# Shaping a nanobody against a bacterial acetyltransferase-related protein

The target is an acetyltransferase-related protein from bacteria, possibly a single domain of it. The binding site spans several strands and their neighboring loops, mixing hydrophobic and aromatic side chains with polar and acidic ones.

Target sequence: MDRIILEIDANIALKQYIISDSEAIFKLIDNDRSHLSQHGDTTAQKYPTLESVRNSIVNPENTSRLRFGIWDRDVFVGTINITPNEDTLENPIAEVGYFLGEDYQGKGYIGKSLERLIQYAFSELNIQMVYATVARGNNRSANVFIRAGFRENNIPDDQRGFYLERN

Starting nanobody sequence: QVQLVESGGGLVQAGGSLRLSCVVSGSILEGNILGWYRQAPGKQRELVAAILLGGRTKYVDSVKGRFTISKDNAKKTVYLQMNSLKPEDTADYFCNLIEVYRGNPQVWGQGTQVTVSS

Here is the predicted structure of the unmutated complex.
């Protein structure tokens, strides 16, 4: 089974998770647990051990989700994922999510990654709309989606909802 | 919990009009995809009309130009205005809400029967 790789530039690529990535993924999570938990995100809680990371790749809870490592050359800096909805009308919509290591904040990784992932979603996955949820206090993430052209919805939870339609 | 209650169905002559209403409780309309489906006897449930997150509407080809989906966010009500009704439109009509920001679970109403006599 071929690994999906979405090239951004000469140094940066999105690479679909494979089992050999587990150590790099765990290391980033383990080093940054406090940062990753700041806004109620459960990533640090989900992956307490290397084996939990490995198991999530071998036995994924949601087989429709595509999980990409963000790689700057050989350095794993974060994750971006997309989860298509199987049953939304005639054209699927998809949720996007990401996390980025604390030392890699403010360097444009997420903006570039999001742009590339959306291009892939709209052109290759035939997705009609992408959306994201952001914790109300997480202004950095909200600004990432706003700068990427997402519009904001009013939603009933204590979160902010963002969406982008395919033209 | 989110609940949907349809009303406005009934018996109508071909060429006539009906307006269906769907009152939503336990949520708001914003941030959700809203739709009307129908199911005729012996057939599978099919999409009739939907309002997407950006407000764009979709219709099945057989109702385009005759049916209009709309909503009133303050009243938490979704409408289906059905004009120029045909016997082929006879079905149970179901309101649907998709909770997009909660992973897209669907919520269904109980349905309201529309019967179009020739």
């Amino acid at each position: 089974m071929d690994r999906i790789i979405l090239e951004i530039d000469a140094n940066i690529a999105l690479k679909q998770y494979i089992i050999s990535d587990s150590e790099a993924i765990f290391k980033l999570i383990d080093n940054d647990r406090s940062h990753l938990s700041q806004h109620g995100d459960t990533t640090a809680q989900k992956y307490p051990t290397l084996e939990s990371v490995r198991n999530s790749i071998v036995n994924p809870e949601n087989t429709s989700r595509l999980r990409f490592g963000i790689w700057d050359r050989d350095v794993f800096v974060g994750t971006i994922n997309i989860t298509p909805n199987e049953d939304t009308l005639e054209n699927p919509i998809a949720e996007v999510g990401y996390f980025l290591g604390e030392d890699y904040q403010g360097k444009g990784y997420i903006g570039k990654s999001l742009e590339r992932l959306i291009q892939y979603a709209f052109s290759e996955l035939n997705i009609q709309m992408v959306y994201a949820t952001v914790a109300r206090g997480n202004n950095r993430s909200a600004n990432v989606f706003i700068r990427a052209g997402f519009r904001e919805n009013n939603i009933p939870d204590d979160q902010r909802g963002f969406y982008l339609e395919r033209n | 919990q989110v609940q949907l209650v349809e009303s406005g169905g009934g018996l109508v002559q071909a060429g006539g009009s009906l307006r269906l209403s769907c009152v939503v409780s336990g949520s708001i309309l914003e941030g959700n995809i809203l739709g009307w489906y129908r199911q005729a006897p012996g057939k599978q449930r099919e999409l009739v009309a939907a309002i997407l997150l950006g407000g764009r509407t979709k219709y099945v080809d057989s109702v385009k130009g005759r049916f209009t989906i709309s909503k009133d966010n303050a009243k938490k009500t979704v409408y289906l205005q059905m004009n120029s009704l045909k016997p082929e439109d006879t079905a149970d009509y179901f309101c649907n809400l998709i909770e997009v920001y909660r992973g897209n679970p669907q919520v269904w109403g109980q349905g309201t029967q529309v019967t179009v006599s020739s």

Residues are numbered sequentially along each chain, not by an antibody scheme, and the binder's variable loops are called CDR1, CDR2 and CDR3. All structures and binding changes here come from computer prediction, with nothing measured at the bench. Each trial makes one or more replacements in the template, meaning the best binder so far.

## CDR1 and the glycines of CDR2

What does Ile28→Thr do in CDR1? Predicted binding is improved, and this design becomes the template. Isoleucine lies against the target's Asn154, Ile155 and Pro156, whereas the smaller threonine only grazes Pro156. The backbones of binder Leu53 and Gly54 gain hydrogen bonds to target Asn153 and Glu165, respectively, while that of binder Val100 loses its bond to target Tyr131. The benefit may come from letting CDR2 settle closer.

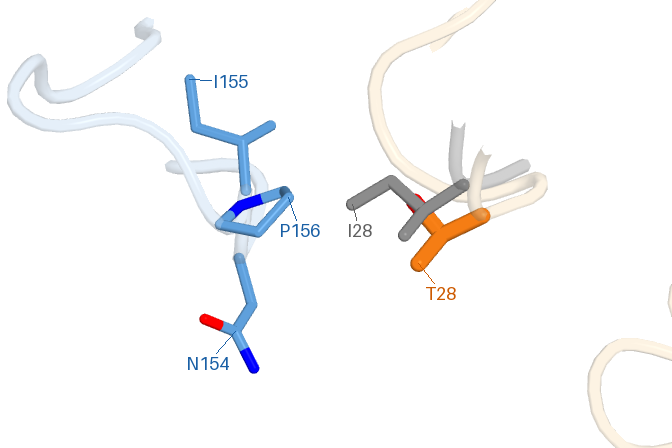
Ile28→Thr beside target Asn154, Ile155 and Pro156, with the old side chain gray, the new one orange and target residues blue. Dashes in these pictures mark polar contacts in a single prediction; only those that persist from model to model count as bonds in the text.

How does Gly54→Leu fare in CDR2? It is strongly disfavored by the calculation. Glycine's backbone bonds to target Glu165, but with leucine the binder cannot be placed reliably. Such a close backbone approach may leave little room for a side chain.

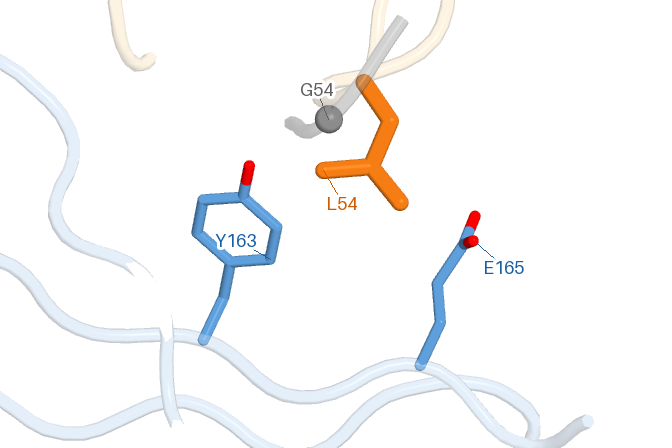
Gly54→Leu with target Tyr163 and Glu165.

What about Gly54→Ala at the same spot? Predicted affinity is lower, so glycine stays. Alanine rests against target Tyr163 and Glu165, but the backbone bond to Glu165 goes. Binder Leu53, Arg56 and Lys58 also lose hydrogen bonds to target Asn153, Arg166 and Gln128, respectively. Even a methyl group seems enough to disturb this network.

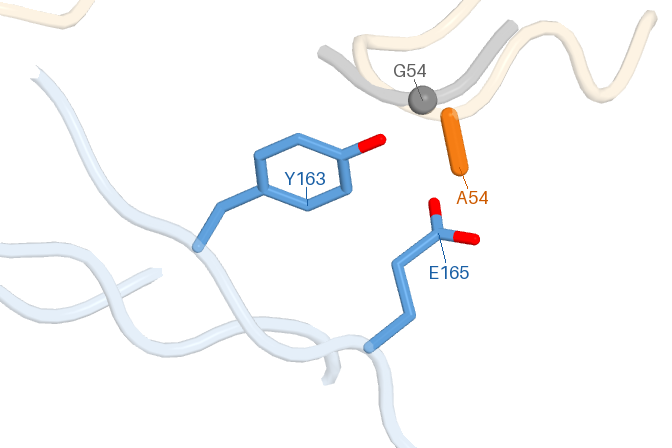
Gly54→Ala with target Tyr163 and Glu165.

What happens when Gly31→Asn in CDR1 is paired with Arg56→Ile in CDR2? The modelled interaction gets weaker. Where glycine only brushes target Asn153 and Ile155, asparagine presses against them and hydrogen-bonds to Asn153 and the Asn154 backbone. However, binder Glu30 loses its own hold on those asparagines. Isoleucine touches target Glu165 but gives up arginine's salt bridge to it and hydrogen bond to the target's Arg166 backbone. Either replacement could be responsible.

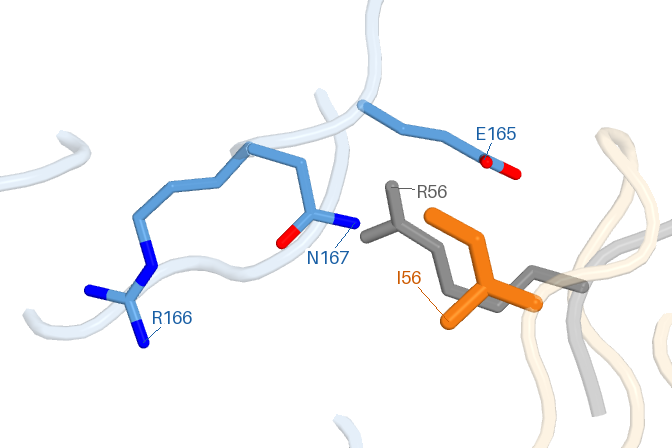
Arg56→Ile near target Glu165, Arg166 and Asn167.

How does Gly31→Asp do on its own? Predicted binding is reduced, and the template keeps Gly31. Aspartate makes fuller contact with target Asn153 and Ile155, and binder Ile33 reaches target Leu89, but binder Glu30 again lets go of target Asn153 and Asn154. A side chain here appears to gain contact at its neighbors' expense.

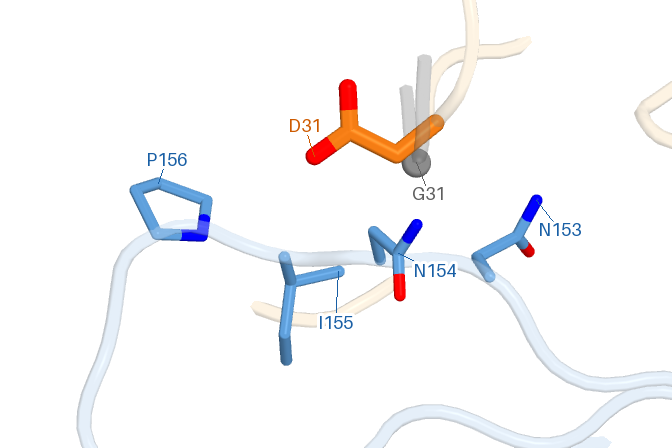
Gly31→Asp beside target Asn153, Asn154, Ile155 and Pro156.

What follows from Gly55→Asp in CDR2? The calculation favors it, and it joins the template. Glycine skims target Glu165, while aspartate has no lasting partner on the target. Elsewhere, the binder's framework residue Leu47 gains contact and a backbone hydrogen bond with target Glu90, and binder Leu52 meets target Asn91. Some contacts with target Asn153, Glu165 and Arg166 go, including binder Gly54's backbone bond. The benefit seems indirect, since aspartate's own contacts do not explain it.

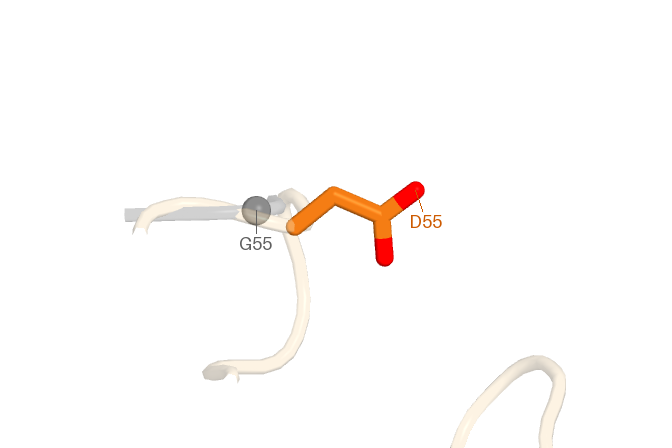
Gly55→Asp, with no target residue near enough to be drawn.

## CDR3 and the target's acidic loop

What is the effect of Tyr101→Asn in CDR3? Predicted affinity is much lower. Tyrosine nestles among target Tyr131, Ala132, Thr133, Asn153, Ile155, Gly161 and Phe162, and hydrogen-bonds to Asn153. Asparagine bonds to Thr133, Asn153 and the Ala132 backbone, but the broad packing disappears and the binder shifts, losing contacts with target Glu90 and Asn91. Extra hydrogen bonds apparently cannot make up for the ring.

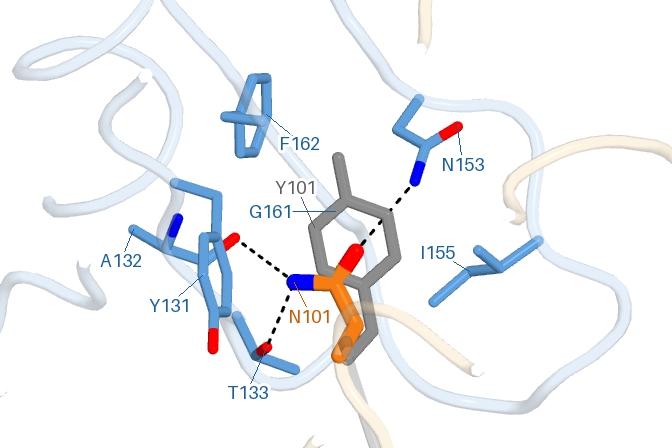
Tyr101→Asn among target residues including Ala132, Thr133 and Asn153.

How do Tyr101→Met and Pro105→Gly, both in CDR3, fare together? The modelled interaction gets far weaker. Methionine retains contact with target Tyr131, Thr133, Ile155 and Gly161, but not with Ala132, Asn153 or Phe162. Binder position 105 only brushes target Asp87, before and after. Losing the ring is the likelier cause, though glycine may also loosen the loop, and this trial cannot separate the effects.

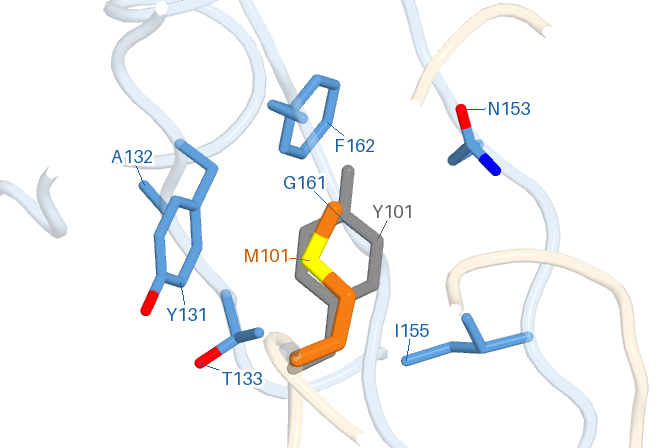
Tyr101→Met among target residues including Tyr131, Thr133, Ile155 and Gly161.

What comes of combining Ala50→Glu in CDR2 with Ile98→Lys in CDR3? Predicted binding is improved, and both enter the template. Alanine hardly reaches target Asn91, whereas glutamate hydrogen-bonds to it. Lysine keeps isoleucine's contact with target Asp87 and adds Thr88. Meanwhile, binder Leu47 loses its backbone bond to target Glu90, and binder Leu52 leaves Asn91. Long polar side chains plausibly suit this acidic, polar loop, but neither replacement can be credited alone.

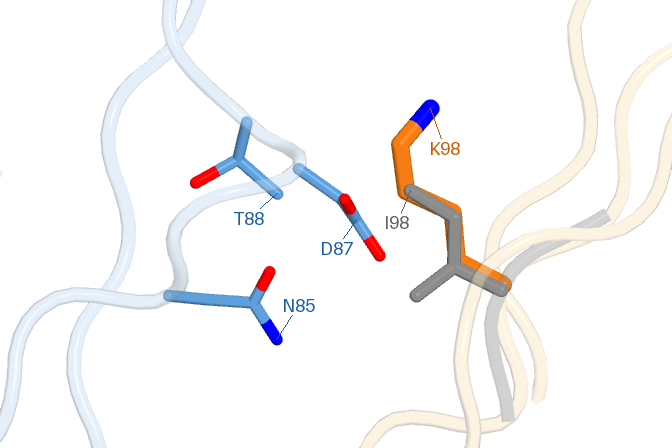
Ile98→Lys beside target Asn85, Asp87 and Thr88.

## CDR2 along the target's strands

What does Arg56→Gln do in CDR2? Predicted binding is essentially unchanged, so the template keeps arginine. The salt bridge to target Glu165 gives way to a glancing contact, suggesting that this charge pair contributes little overall.

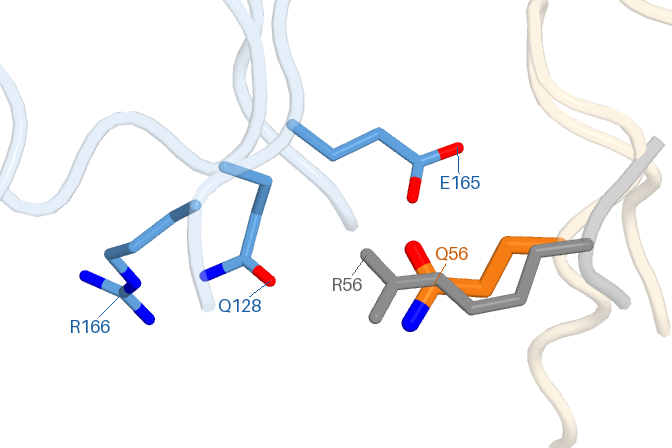
Arg56→Gln near target Gln128, Glu165 and Arg166.

How does the same loop respond to Leu53→Tyr? The replacement is expected to hurt greatly. Leucine sits against target Met129, Tyr131 and Tyr163, with its backbone bonded to Asn153. Tyrosine keeps only Met129 of these and touches target Glu165 instead. Binder Leu52 also loses Met129, and new hydrogen bonds elsewhere do not compensate. The longer, rigid side chain probably fits this hydrophobic patch less well than a compact, branched one.

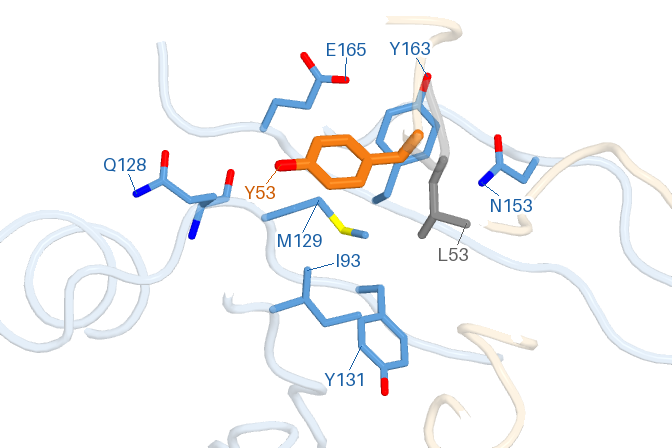
Leu53→Tyr with target residues including Met129, Tyr131, Tyr163 and Glu165.

What if Arg56→Glu reverses the charge in CDR2? Predicted affinity stays about level, and the template stands. The salt bridge is replaced by a negative charge close to target Glu165, while binder Tyr101 gains a hydrogen bond to the target's Phe162 backbone. Like charges normally repel, so surrounding water may be softening their effect here.

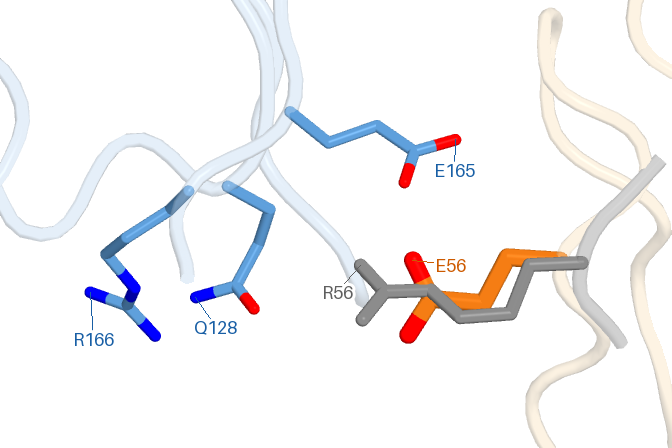
Arg56→Glu near target Gln128, Glu165 and Arg166.

## CDR3 and the flanks of the site

How does Pro105→Glu fare in CDR3? The calculation shows no real preference, so proline remains. Its light touch on target Asp87 goes, and glutamate finds no stable partner. Contacts gained elsewhere, such as binder Glu30 with target Asn153, may offset those lost, such as the bond from binder Glu50 to target Asn91.

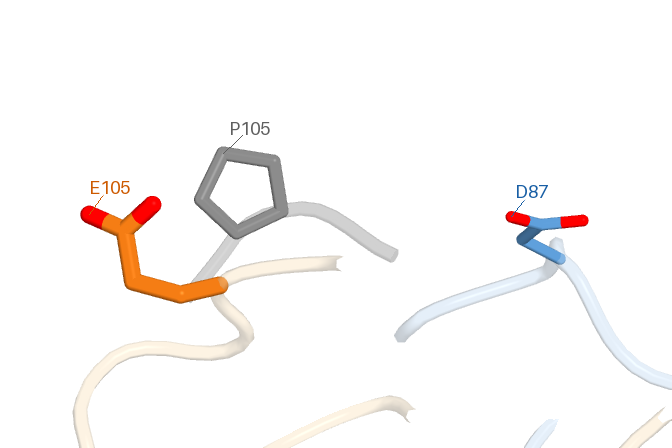
Pro105→Glu near target Asp87.

What does Tyr101→Asp do in CDR3? Predicted binding is sharply reduced. Tyrosine fills the pocket lined by target Tyr131, Ile155 and Phe162, whereas the aspartate variant yields no dependable binding arrangement. A short, charged side chain would probably leave space unfilled and be costly to strip of water.

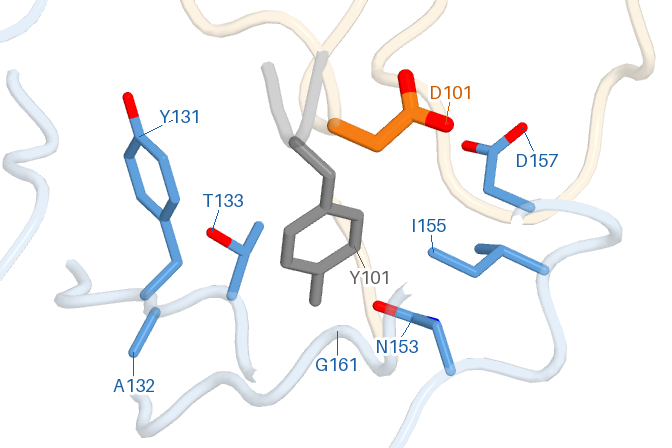
Tyr101→Asp overlaid on the template's pose, with target residues including Tyr131, Asn153 and Asp157.

And Tyr101→Arg, with its long, positive side chain? It is heavily disfavored by the calculation. The binder's placement becomes too uncertain to say what replaces tyrosine's contacts. Arginine has a flat end group, but its charge and flexibility likely make it a poor substitute for an aromatic ring.

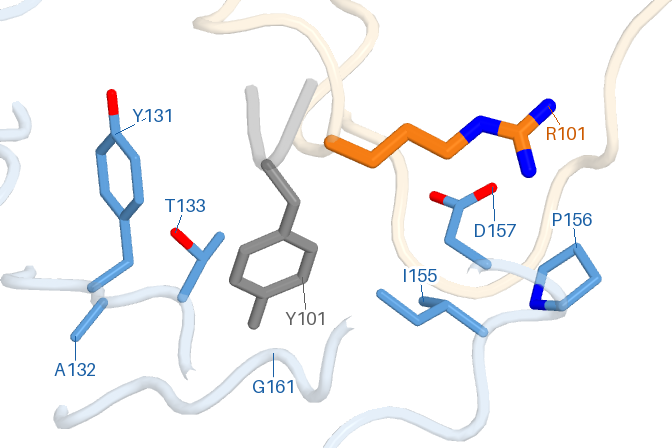
Tyr101→Arg overlaid on the template's pose, with target residues including Tyr131, Ile155 and Asp157.

What happens when Glu30→Asp shortens a CDR1 side chain? The modelled interaction is about as strong as before, and glutamate is retained. Glutamate lies against target Asn154 and bonds to its backbone, while aspartate scarcely reaches it. Binder Thr28 gains contact with target Pro156, which may make up the difference.

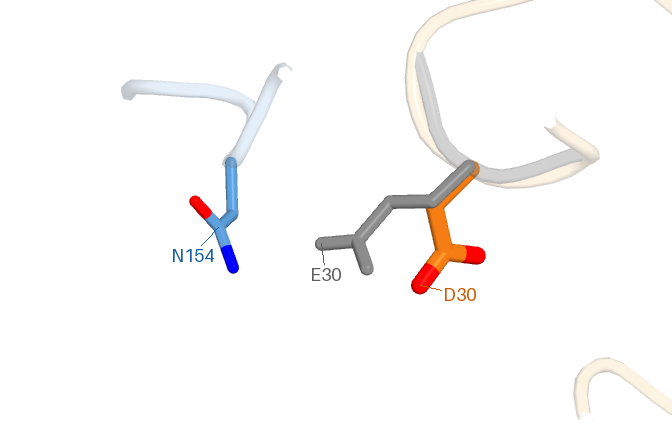
Glu30→Asp beside target Asn154.

How do Gly31→Thr in CDR1 and Arg56→Lys in CDR2 work together? Predicted affinity is far lower. Threonine presses on target Asn153 and Ile155, which glycine only skims, and lysine trades the salt bridge with target Glu165 for a bond to the Arg166 backbone. The CDR2 backbone gains bonds to Glu165, but binder Leu52, Leu53 and Gln106 lose contacts with target Met129, Asn153 and Asp87, respectively. Since position 56 tolerates glutamine and glutamate, crowding at position 31 is the likelier cause, though it is not isolated here.

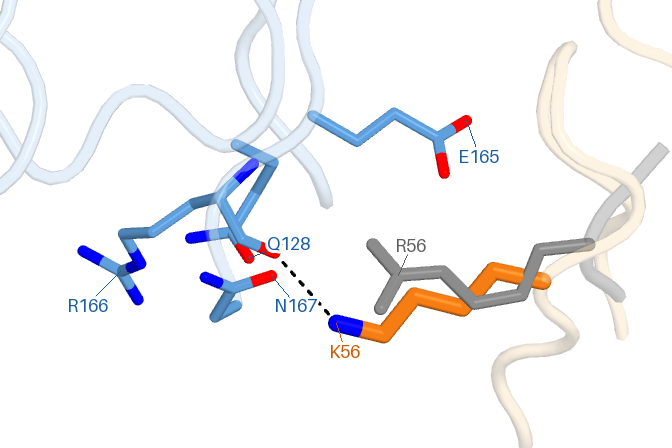
Arg56→Lys near target Gln128, Glu165, Arg166 and Asn167.

What is the result of Tyr101→Lys in CDR3? It is expected to hurt severely, and tyrosine stays. In place of the ring's broad packing and its bond to target Asn153, no trustworthy complex emerges. This again suggests a pocket suited to a neutral aromatic side chain.

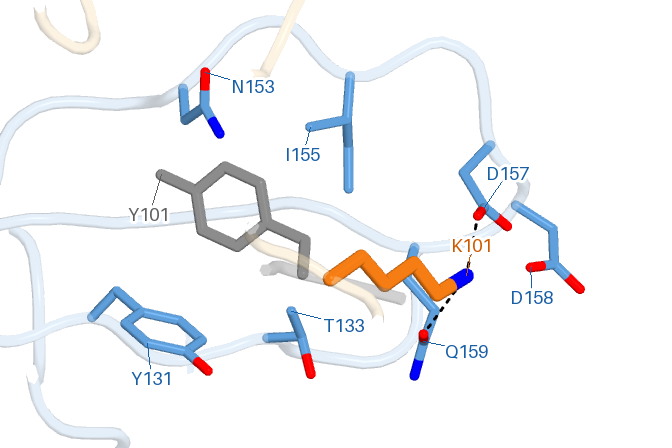
Tyr101→Lys with target residues including Tyr131, Asn153, Ile155 and Asp157.

## The whole interface

The best design carries Ile28→Thr, Ala50→Glu, Gly55→Asp and Ile98→Lys. Its predicted binding is greatly improved over the start, and its interface is modelled with confidence.

Final nanobody sequence: QVQLVESGGGLVQAGGSLRLSCVVSGSTLEGNILGWYRQAPGKQRELVAEILLGDRTKYVDSVKGRFTISKDNAKKTVYLQMNSLKPEDTADYFCNLKEVYRGNPQVWGQGTQVTVSS

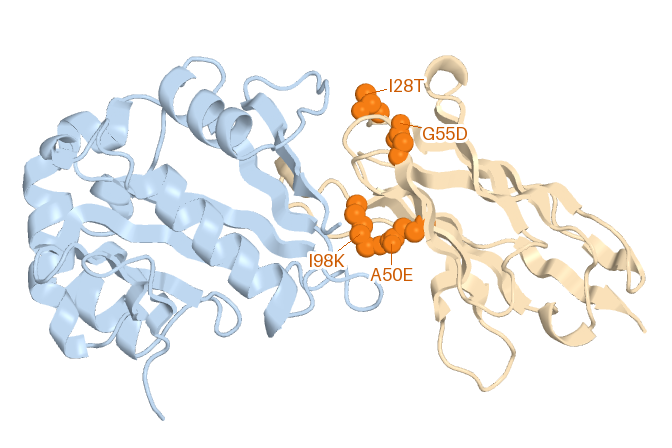
The final complex, with the target pale blue, the binder pale orange and side chains that differ from the start as orange spheres.

The predictions favor a binder anchored by Tyr101, whose ring fills the pocket around target Tyr131, Ile155 and Phe162, and by Leu53, a compact hydrophobic residue against target Met129, Tyr131 and Tyr163. They also favor a small threonine at binder position 28, aspartate at 55, and the long polar pair Glu50 and Lys98 facing the target loop from Asp87 to Asn91. Binder positions 30, 56 and 105 tolerate the polar replacements tried singly.

The changes to avoid, by these predictions, are adding side chains at binder Gly31 or Gly54, enlarging Leu53 to tyrosine, and exchanging the ring of Tyr101 for a small, flexible or charged side chain.